Student: The target is an amidase domain-containing protein from Ruminococcus gnavus, possibly just one domain of it: MQPKEAYALINAKEYARAHAIIPDFSYRVYLSDCTNFASHILREGGFDPNPDWHYNGDLYPTGNLIWIQASGFVQYWSLIRGYLGEVCTDATEVNAYADEGDFLVWKNSDTYEWYHTQFVQSKNMLAEISCTQHTPNYFNVNFNSRVDSTTFDTNKVYIVDMP

The starting nanobody, numbered sequentially along its chain, is: QVQLVESGGGLVQAGGSLTLSCVASGRTSKIYAMGWFRQAPGKEREFVAAIDISGDIINYADSVKGRFTISRDDAKNTVYLQMNSLKPEETAVYYCAAILSRRRRPLNGSYDYWGQGTQVTVSS

Predicted starting complex, target first:
């Protein structure tokens, strides 16, 4: 089940840059906005809404949890669209396997809760990624600066491996 | 190379149950997810259910949620689809599919290998 449209990475990155700090108010801004923002990036990156993945209040009202929730996002993009990437249990793996344009989805290993989604904005010459996200909102922050030696004791990161 | 072989299809009455199996062979260490798709005559192939290698990511088509359960047995390289409360409109050929290595990013995003399919017929 392949998408027919190509991923417009340049458009995705520019959207993420433009709206990382100041949200795009043509969309509802949620209290937990990380996955909603990720879905905006993919829409601007060339993926059209459809009955399975759409913005709440679009042509497909109700049932848009796949657009706004980390669990729905990872399930749809990894298994329905087939962009399944590595499961990472430390920062070295995240930096090794993620590339710009990918998404990171966080799961708590103890509670099994999917709770956060980030966009991979860039990767430097040392193979370190930087992320753009909402909740909290930031643009192009080095991944290593946001994790420590205990982060992966209770978390896993799932890569959505975009083309 | 990976080969996927489905089994467990057959004829069942509406409301009945079937369990499909898909056995993977070959370079199975490269499998990142396995899933089930189905195709009725004259219709496009549609997603049914899938599960990733870690067991952490599972998804179902809305039409089967609560009635179908996907599971895996890593020791046997096998994925199961338990189908309960079957409806006549679920008559189709059911295909097992797999996602392999993702090192080829521009080519990623699709299920790479497919089985030959197993017929499920649900009579009313």
């Amino acid at each position: 089940m392949q998408p027919k449209e190509a991923y417009a990475l340049i458009n995705a990155k520019e959207y993420a840059r433009a709206h990382a700090i100041i949200p795009d108010f043509s969309y509802r801004v949620y209290l937990s906005d990380c996955t909603n923002f990720a879905s905006h990036i993919l829409r601007e990156g060339g993926f059209d809404p459809n009955p399975d993945w759409h913005y709440n209040g679009d042509l497909y009202p109700t049932g848009n949890l796949i657009w706004i929730q980390a669990s729905g996002f990872v399930q749809y993009w990894s298994l329905i669209r087939g962009y399944l990437g590595e499961v990472c249990t430390d920062a070295t793996e995240v930096n090794a396997y993620a590339d710009e344009g990918d998404f990171l989805v966080w799961k708590n290993s103890d509670t099994y809760e999917w709770y956060h989604t980030q966009f991979v904005q860039s990767k430097n010459m040392l193979a370190e990624i930087s992320c753009t996200q909402h909740t909290p909102n930031y643009f192009n922050v080095n991944f290593n600066s946001r994790v420590d030696s205990t982060t992966f004791d209770t978390n896993k990161v799932y890569i959505v491996d975009m083309p | 190379q990976v080969q996927l072989v489905e089994s467990g299809g057959g004829l069942v009455q509406a409301g009945g149950s079937l369990t499909l199996s898909c056995v993977a062979s070959g370079r199975t260490s490269k499998i990142y997810a396995m899933g089930w798709f189905r195709q009725a005559p004259g219709k496009e192939r549609e997603f049914v259910a899938a599960i990733d290698i870690s067991g952490d990511i599972i998804n179902y088509a809305d039409s089967v949620k609560g009635r179908f359960t996907i599971s895996r047995d890593d020791a046997k390289n096998t994925v199961y689809l338990q189908m309960n409360s079957l409806k006549p409109e679920e008559t189709a050929v059911y295909y097992c599919a797999a996602i392999l290595s993702r090192r080829r990013r521009p080519l990623n995003g699709s299920y790479d290998y497919w089985g030959q399919g197993t017929q499920v017929t649900v009579s009313s």

All structures and effects on binding here are computed, not measured.

The first round is Y111R, in CDR3. What does the tyrosine do?

Tutor: It rests against the target's Leu79 and hydrogen-bonds to that residue's backbone. Replacing it is predicted to be strongly deleterious, and no reliable binding arrangement emerges. A flexible, charged arginine probably cannot cover the leucine as an aromatic ring does. The starting design remains the current lead.

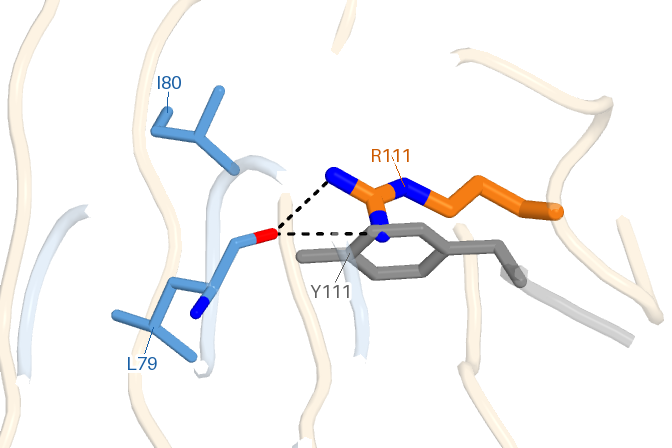
Y111R beside target Leu79 and Ile80, with the old side chain gray, the new one orange and target residues blue. Dashes in these pictures mark polar contacts in a single prediction; only those that persist from model to model count as bonds in the text.

Student: What about D56L, in CDR2?

Tutor: The binder's Asp56 forms salt bridges with the target's Lys107 and Lys156, and both touches and hydrogen-bonds to its Tyr158. The edit gives a large predicted loss, with no dependable model of the complex. Leucine offers neither charge nor hydrogen bonding, which likely suits this lysine-rich patch poorly.

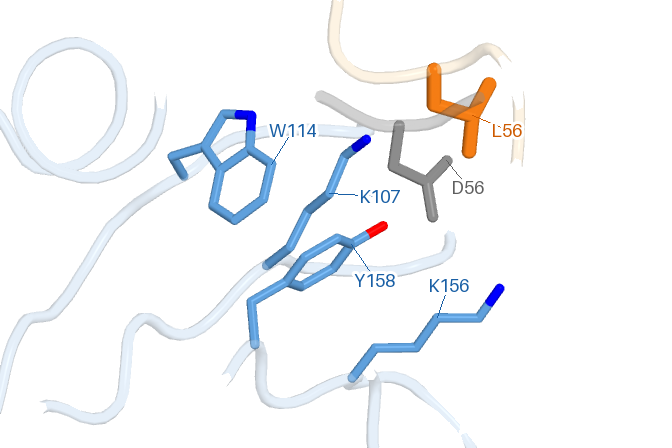
D56L with target Lys107, Trp114, Lys156 and Tyr158.

Student: And I57L, next door?

Tutor: Ile57 sits in a largely hydrophobic pocket made by target Val74, Gln75, Leu79, Trp114 and Tyr158. The leucine version is a better predicted binder and becomes the current lead. It keeps Val74, Leu79 and Trp114, though it loses the other two, and binder Ile58 loses a backbone hydrogen bond to target Gln75. Fit may matter more than the number of neighbors, since leucine branches farther from the backbone.

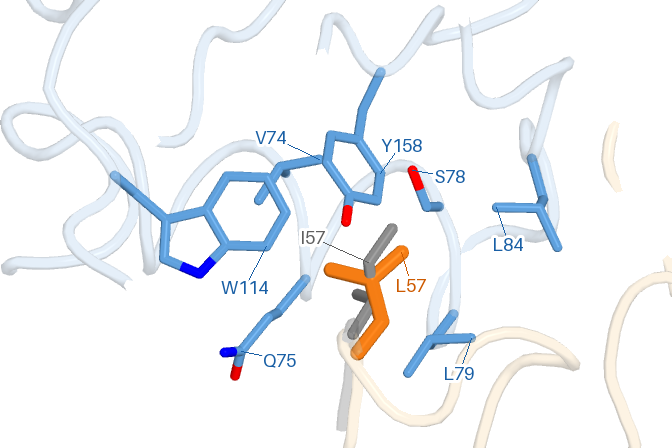
I57L among target Val74, Gln75, Leu79, Trp114 and Tyr158.

Student: How do D52Y and P106D fare together?

Tutor: Asp52 in CDR2 only grazes target Leu79 and Leu84, while Pro106 in CDR3 brushes target Pro163. The pair is far inferior by the score and yields no trustworthy pose. Tyrosine may be too large, or losing proline may loosen the loop, but the two effects cannot be separated.

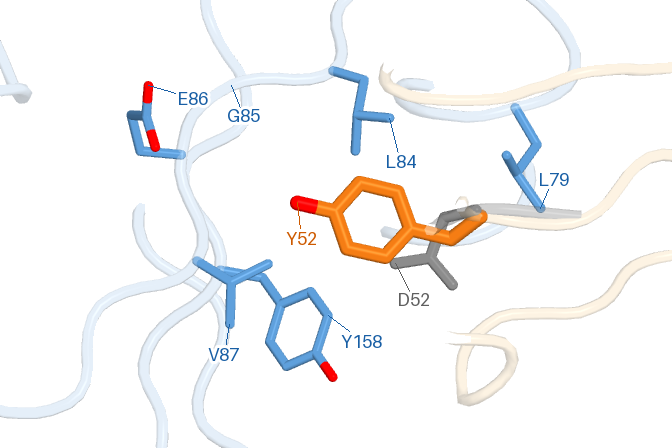
D52Y near target Leu79, Leu84, Val87 and Tyr158.

Student: What happens with S110R?

Tutor: This CDR3 serine makes only glancing contact with target Arg81. The edit is predicted to be neutral, so the current lead stays. Arginine lies against target Gly82 and Tyr83 and forms a salt bridge with Asp161. Those contacts bring no evident benefit, perhaps because immobilizing and desolvating a long, charged side chain has a cost.

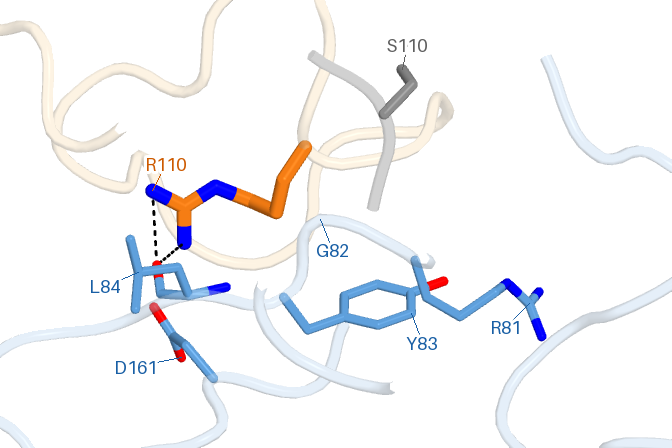
S110R with target Arg81, Gly82, Tyr83 and Asp161.

Student: Next come I99P and R105M, both in CDR3.

Tutor: Ile99 packs against target Gly82 and Leu84. Arg105, bridged to target Asp161 in the starting design, only skims Pro163 in the current lead. Together the edits make a much poorer predicted binder. The nanobody shifts, and although its Asn59 now meets target Ile80, the proline holds no lasting contact and the methionine scarcely reaches Tyr83. A distorted loop or the missing charge could be responsible.

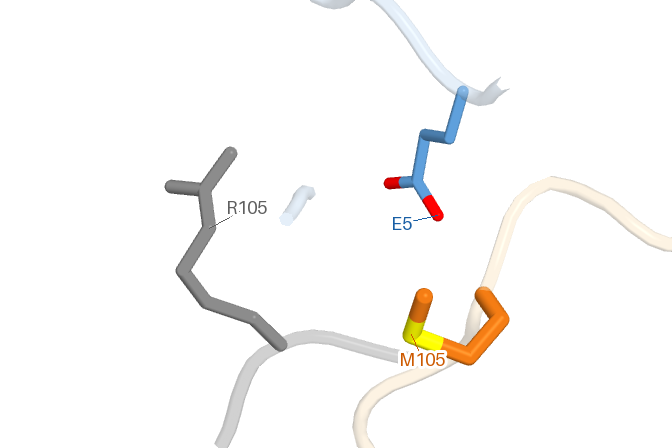
R105M near target Glu5, with the old binder laid onto the new pose.

Student: Does a small edit like A33T register?

Tutor: Ala33, in CDR1, lightly touches target Leu79 and Leu84. Threonine is predicted to be severely deleterious, leaving the binder without a convincing placement. A light contact need not mean spare room: the branched, polar side chain may crowd those leucines or the neighboring binder loops.

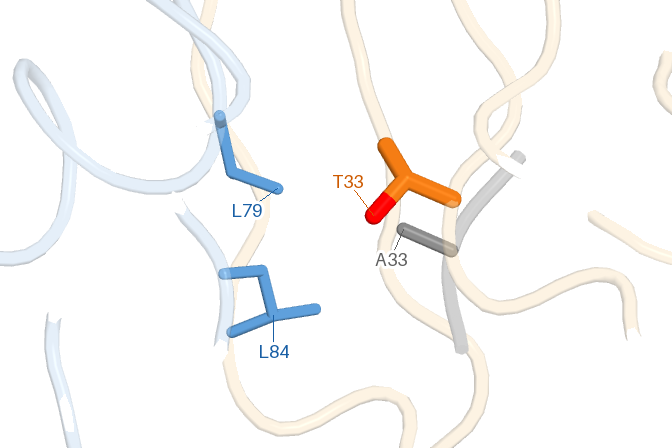
A33T beside target Leu79 and Leu84.

Student: Back at position 110, what does S110G do?

Tutor: It removes the serine side chain from a position that just grazes target Arg81. The result is a predicted gain, and it is carried forward. Gly110 makes a backbone-to-backbone hydrogen bond with target Gly82, while binder Arg104 now hydrogen-bonds to the backbone of target Met162 and leans on Pro163. Glycine plausibly lets the loop settle differently, though that need not be the only workable arrangement.

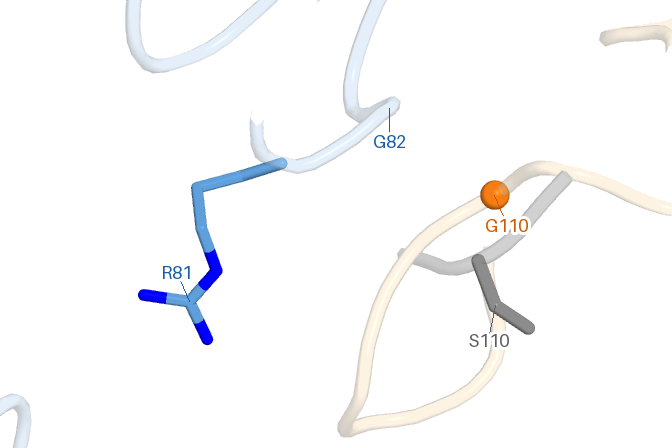
S110G with target Arg81 and Gly82.

Student: And R105N on its own?

Tutor: In the current lead, Arg105 lies on target Tyr83, hydrogen-bonds to the Leu84 backbone and pairs with Asp161. The predicted loss is large. Asparagine keeps no stable contact, and binder Leu107 loses its backbone hydrogen bond to target Tyr83. Both reach and positive charge seem to matter, which also fits the round involving methionine.

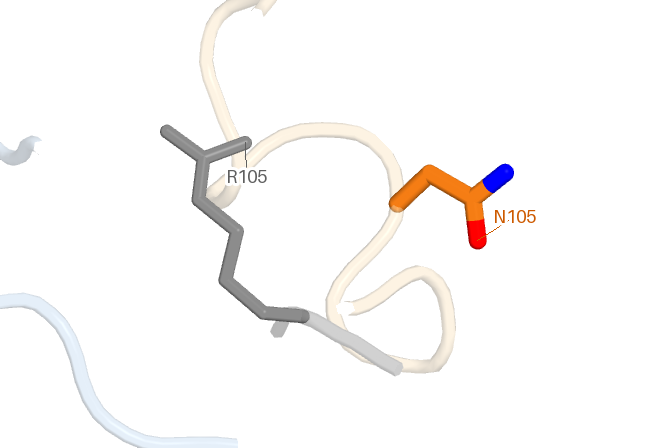
R105N, with the old binder laid onto the new pose and no target residue close enough to draw.

Student: What about I99L with R104L?

Tutor: Ile99 still contacts target Gly82 and Leu84. Arg104 has its links to Met162 and Pro163, plus salt bridges to the target's Asp99 and Asp102. This design is inferior by the score. Leu99 keeps the same partners, but Leu104 has no persistent ones, and binder Arg105, Leu107 and Tyr111 each lose a contact along target residues 82 to 84. Removing the charge is the likelier cause, though neither edit is isolated.

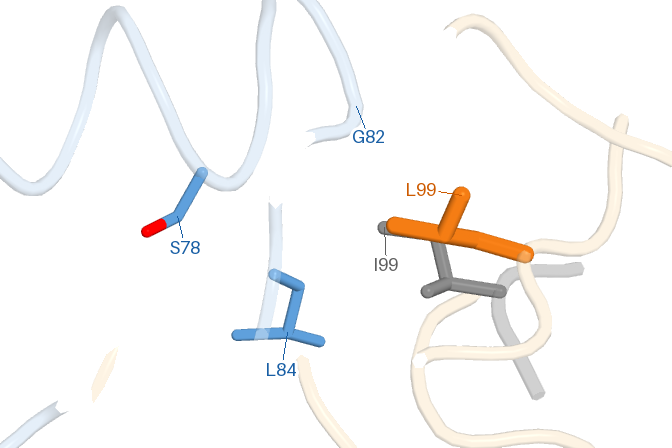
I99L with target Ser78, Gly82 and Leu84.

Student: How does N108T turn out?

Tutor: Asn108 in CDR3 is marginally in touch with target Arg81 and Tyr83. Predicted binding is essentially unchanged, and the edit is not kept. Threonine brushes target Lys4 and Tyr83. Binder Arg104 lets go of target Met162 and Pro163, and Arg105 stops packing against Tyr83, so those particular contacts appear dispensable.

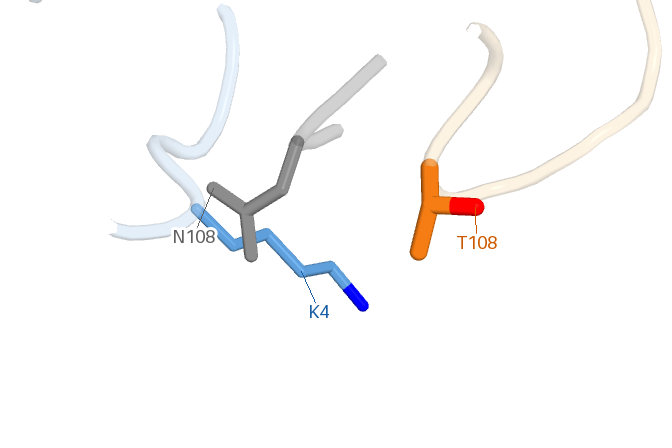
N108T near target Lys4, with the old binder laid onto the new pose.

Student: Now Y32L and I58Y together?

Tutor: Tyr32 in CDR1 covers target Leu84, Gly85 and Glu86, hydrogen-bonding to the glutamate. Ile58 in CDR2 hardly meets target Gln75 and Leu79. The combination is predicted to be beneficial, and both edits join the current lead. Leu32 retains Leu84 and Gly85, binder Ser101 takes over the hydrogen bond to Glu86, and Tyr58 bonds to Gln75 through its backbone. Meanwhile, binder Asp56 parts from target Tyr158, and Arg104 loses its bond to Met162. The loops may seat better overall, but neither edit can claim the credit alone.

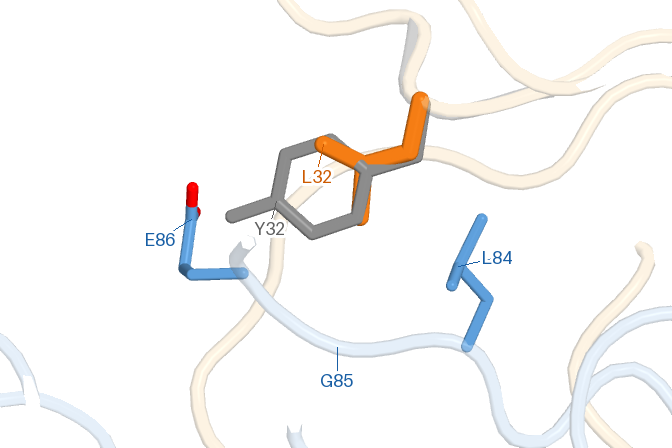
Y32L against target Leu84, Gly85 and Glu86.

Student: What does L57V do in the hydrophobic pocket?

Tutor: Leu57 now touches target Val74, Gln75, Leu79, Trp114 and Tyr158. Valine makes a poorer predicted binder. It no longer reaches Val74, and the loss comes even though binder Asp56 regains its contacts with target Lys107 and Tyr158. Since leucine outdoes both isoleucine and valine, the pocket seems to prefer branching farther out along the side chain.

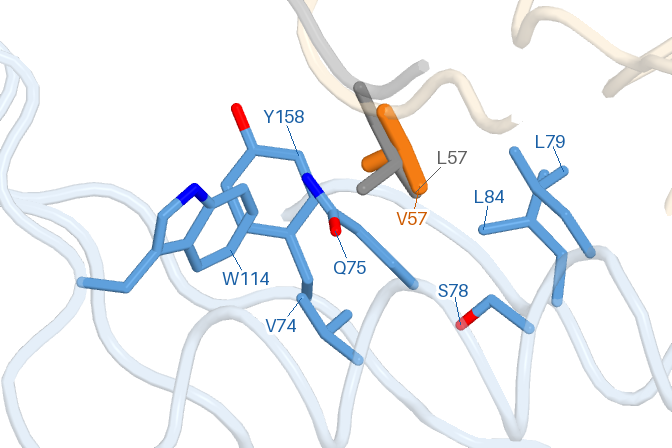
L57V among target Val74, Gln75, Leu79, Trp114 and Tyr158.

Student: And G110L?

Tutor: At this stage Gly110 only skirts target Arg81, Gly82 and Tyr83. By the score, leucine is neither superior nor inferior, so glycine stays. The new side chain merely grazes Arg81. This position evidently tolerates bulk, and the contacts do not fully explain why glycine outdoes serine yet ties with leucine.

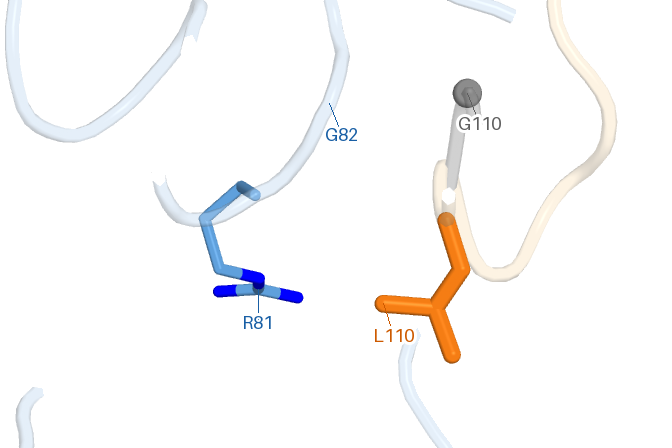
G110L beside target Arg81 and Gly82.

Student: What about D52H?

Tutor: Asp52 sits at the fringe of target Leu84, Val87 and Tyr158. Histidine is predicted to be neutral and is not adopted. It packs against Leu84 and Val87, and binder Gly109 gains a backbone hydrogen bond to target Tyr83. However, binder Leu32 loses target Gly85 and Tyr111 loses Gly82, so the changes may cancel. The aspartate's charge appears unnecessary here.

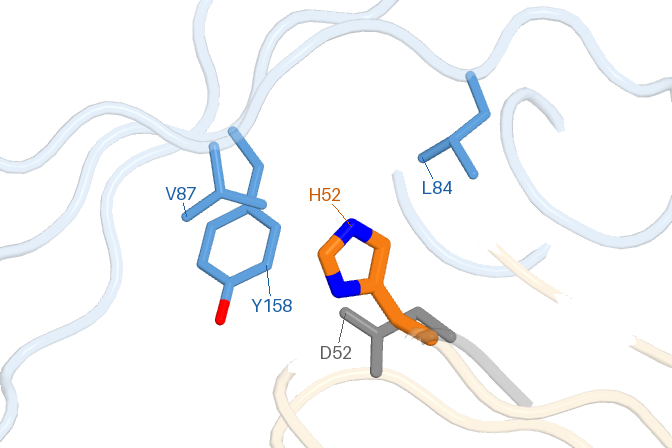
D52H with target Leu84, Val87 and Tyr158.

Student: How does N59L fare?

Tutor: Asn59 in CDR2 rests on target Gln75. With leucine, the design is superior by the score and becomes the current lead. Leu59 keeps Gln75 and adds Ile80, so a nonpolar side chain probably suits this face of the target helix. Binder Ser54 also gains a hydrogen bond to target Tyr158, and Gly109 a backbone one to Tyr83, while Tyr111 loses contact with Gly82.

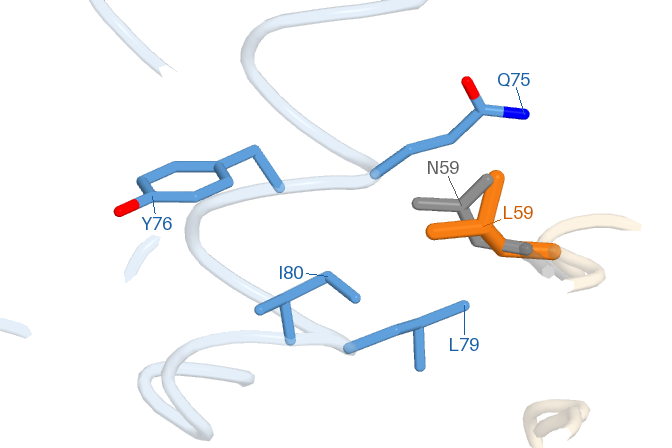
N59L with target Gln75, Tyr76, Leu79 and Ile80.

Student: And Y58I with L107N?

Tutor: Binder Tyr58 uses its backbone to hydrogen-bond to target Gln75. Binder Leu107 does likewise with Tyr83 and also packs against Pro163. The outcome is a predicted loss. Both backbone bonds survive, and Asn107 keeps Pro163, adds target Ala6 and hydrogen-bonds to the Tyr7 backbone. Binder Asp56 and Leu59 gain contacts too. The contacts therefore do not explain the decline, and it cannot be assigned to either edit.

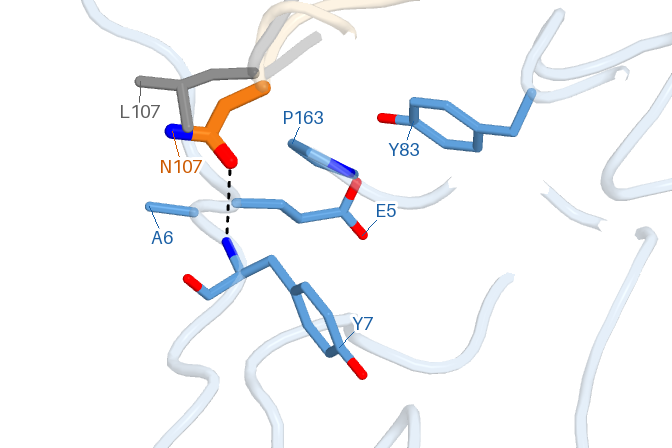
L107N with target Ala6, Tyr7, Tyr83 and Pro163.

Student: Which design comes out best overall?

Tutor: The one from the N59L round, carrying Y32L, I57L, I58Y, N59L and S110G. It is a far better predicted binder than the start, and its interface is modelled with confidence. Its sequence is: QVQLVESGGGLVQAGGSLTLSCVASGRTSKILAMGWFRQAPGKEREFVAAIDISGDLYLYADSVKGRFTISRDDAKNTVYLQMNSLKPEETAVYYCAAILSRRRRPLNGGYDYWGQGTQVTVSS

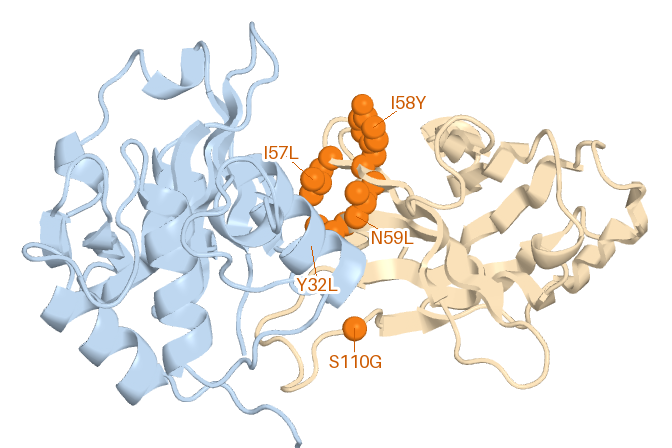
The final complex, with the target pale blue, the binder pale orange and side chains that differ from the start as orange spheres.

Student: So what does this target want from a binder?

Tutor: The predictions favor well-fitted nonpolar side chains along the target helix from Val74 to Ile80. That means leucine at binder position 57, in the pocket with Trp114 and Tyr158, leucine at 59 against Ile80, and Tyr111 on Leu79, with Phe47 and Ala50 alongside. Binder Leu32 and Ile99 cover target Leu84, although neither is tested alone.

At the edges, they favor complementary charges: binder Asp56 near target Lys107 and Lys156, and the long Arg105 reaching target Asp161. Binder Arg104 may also be worth keeping. Backbone hydrogen bonds from binder positions 58, 107, 109 and 110 complete the modelled interface.

They disfavor losing the charges at 56 and 105, putting arginine at 111, enlarging Ala33 to threonine, or branching close to the backbone at 57. Positions 52, 108 and 110 accept some substitutions, but extra contacts there do not by themselves improve predicted binding.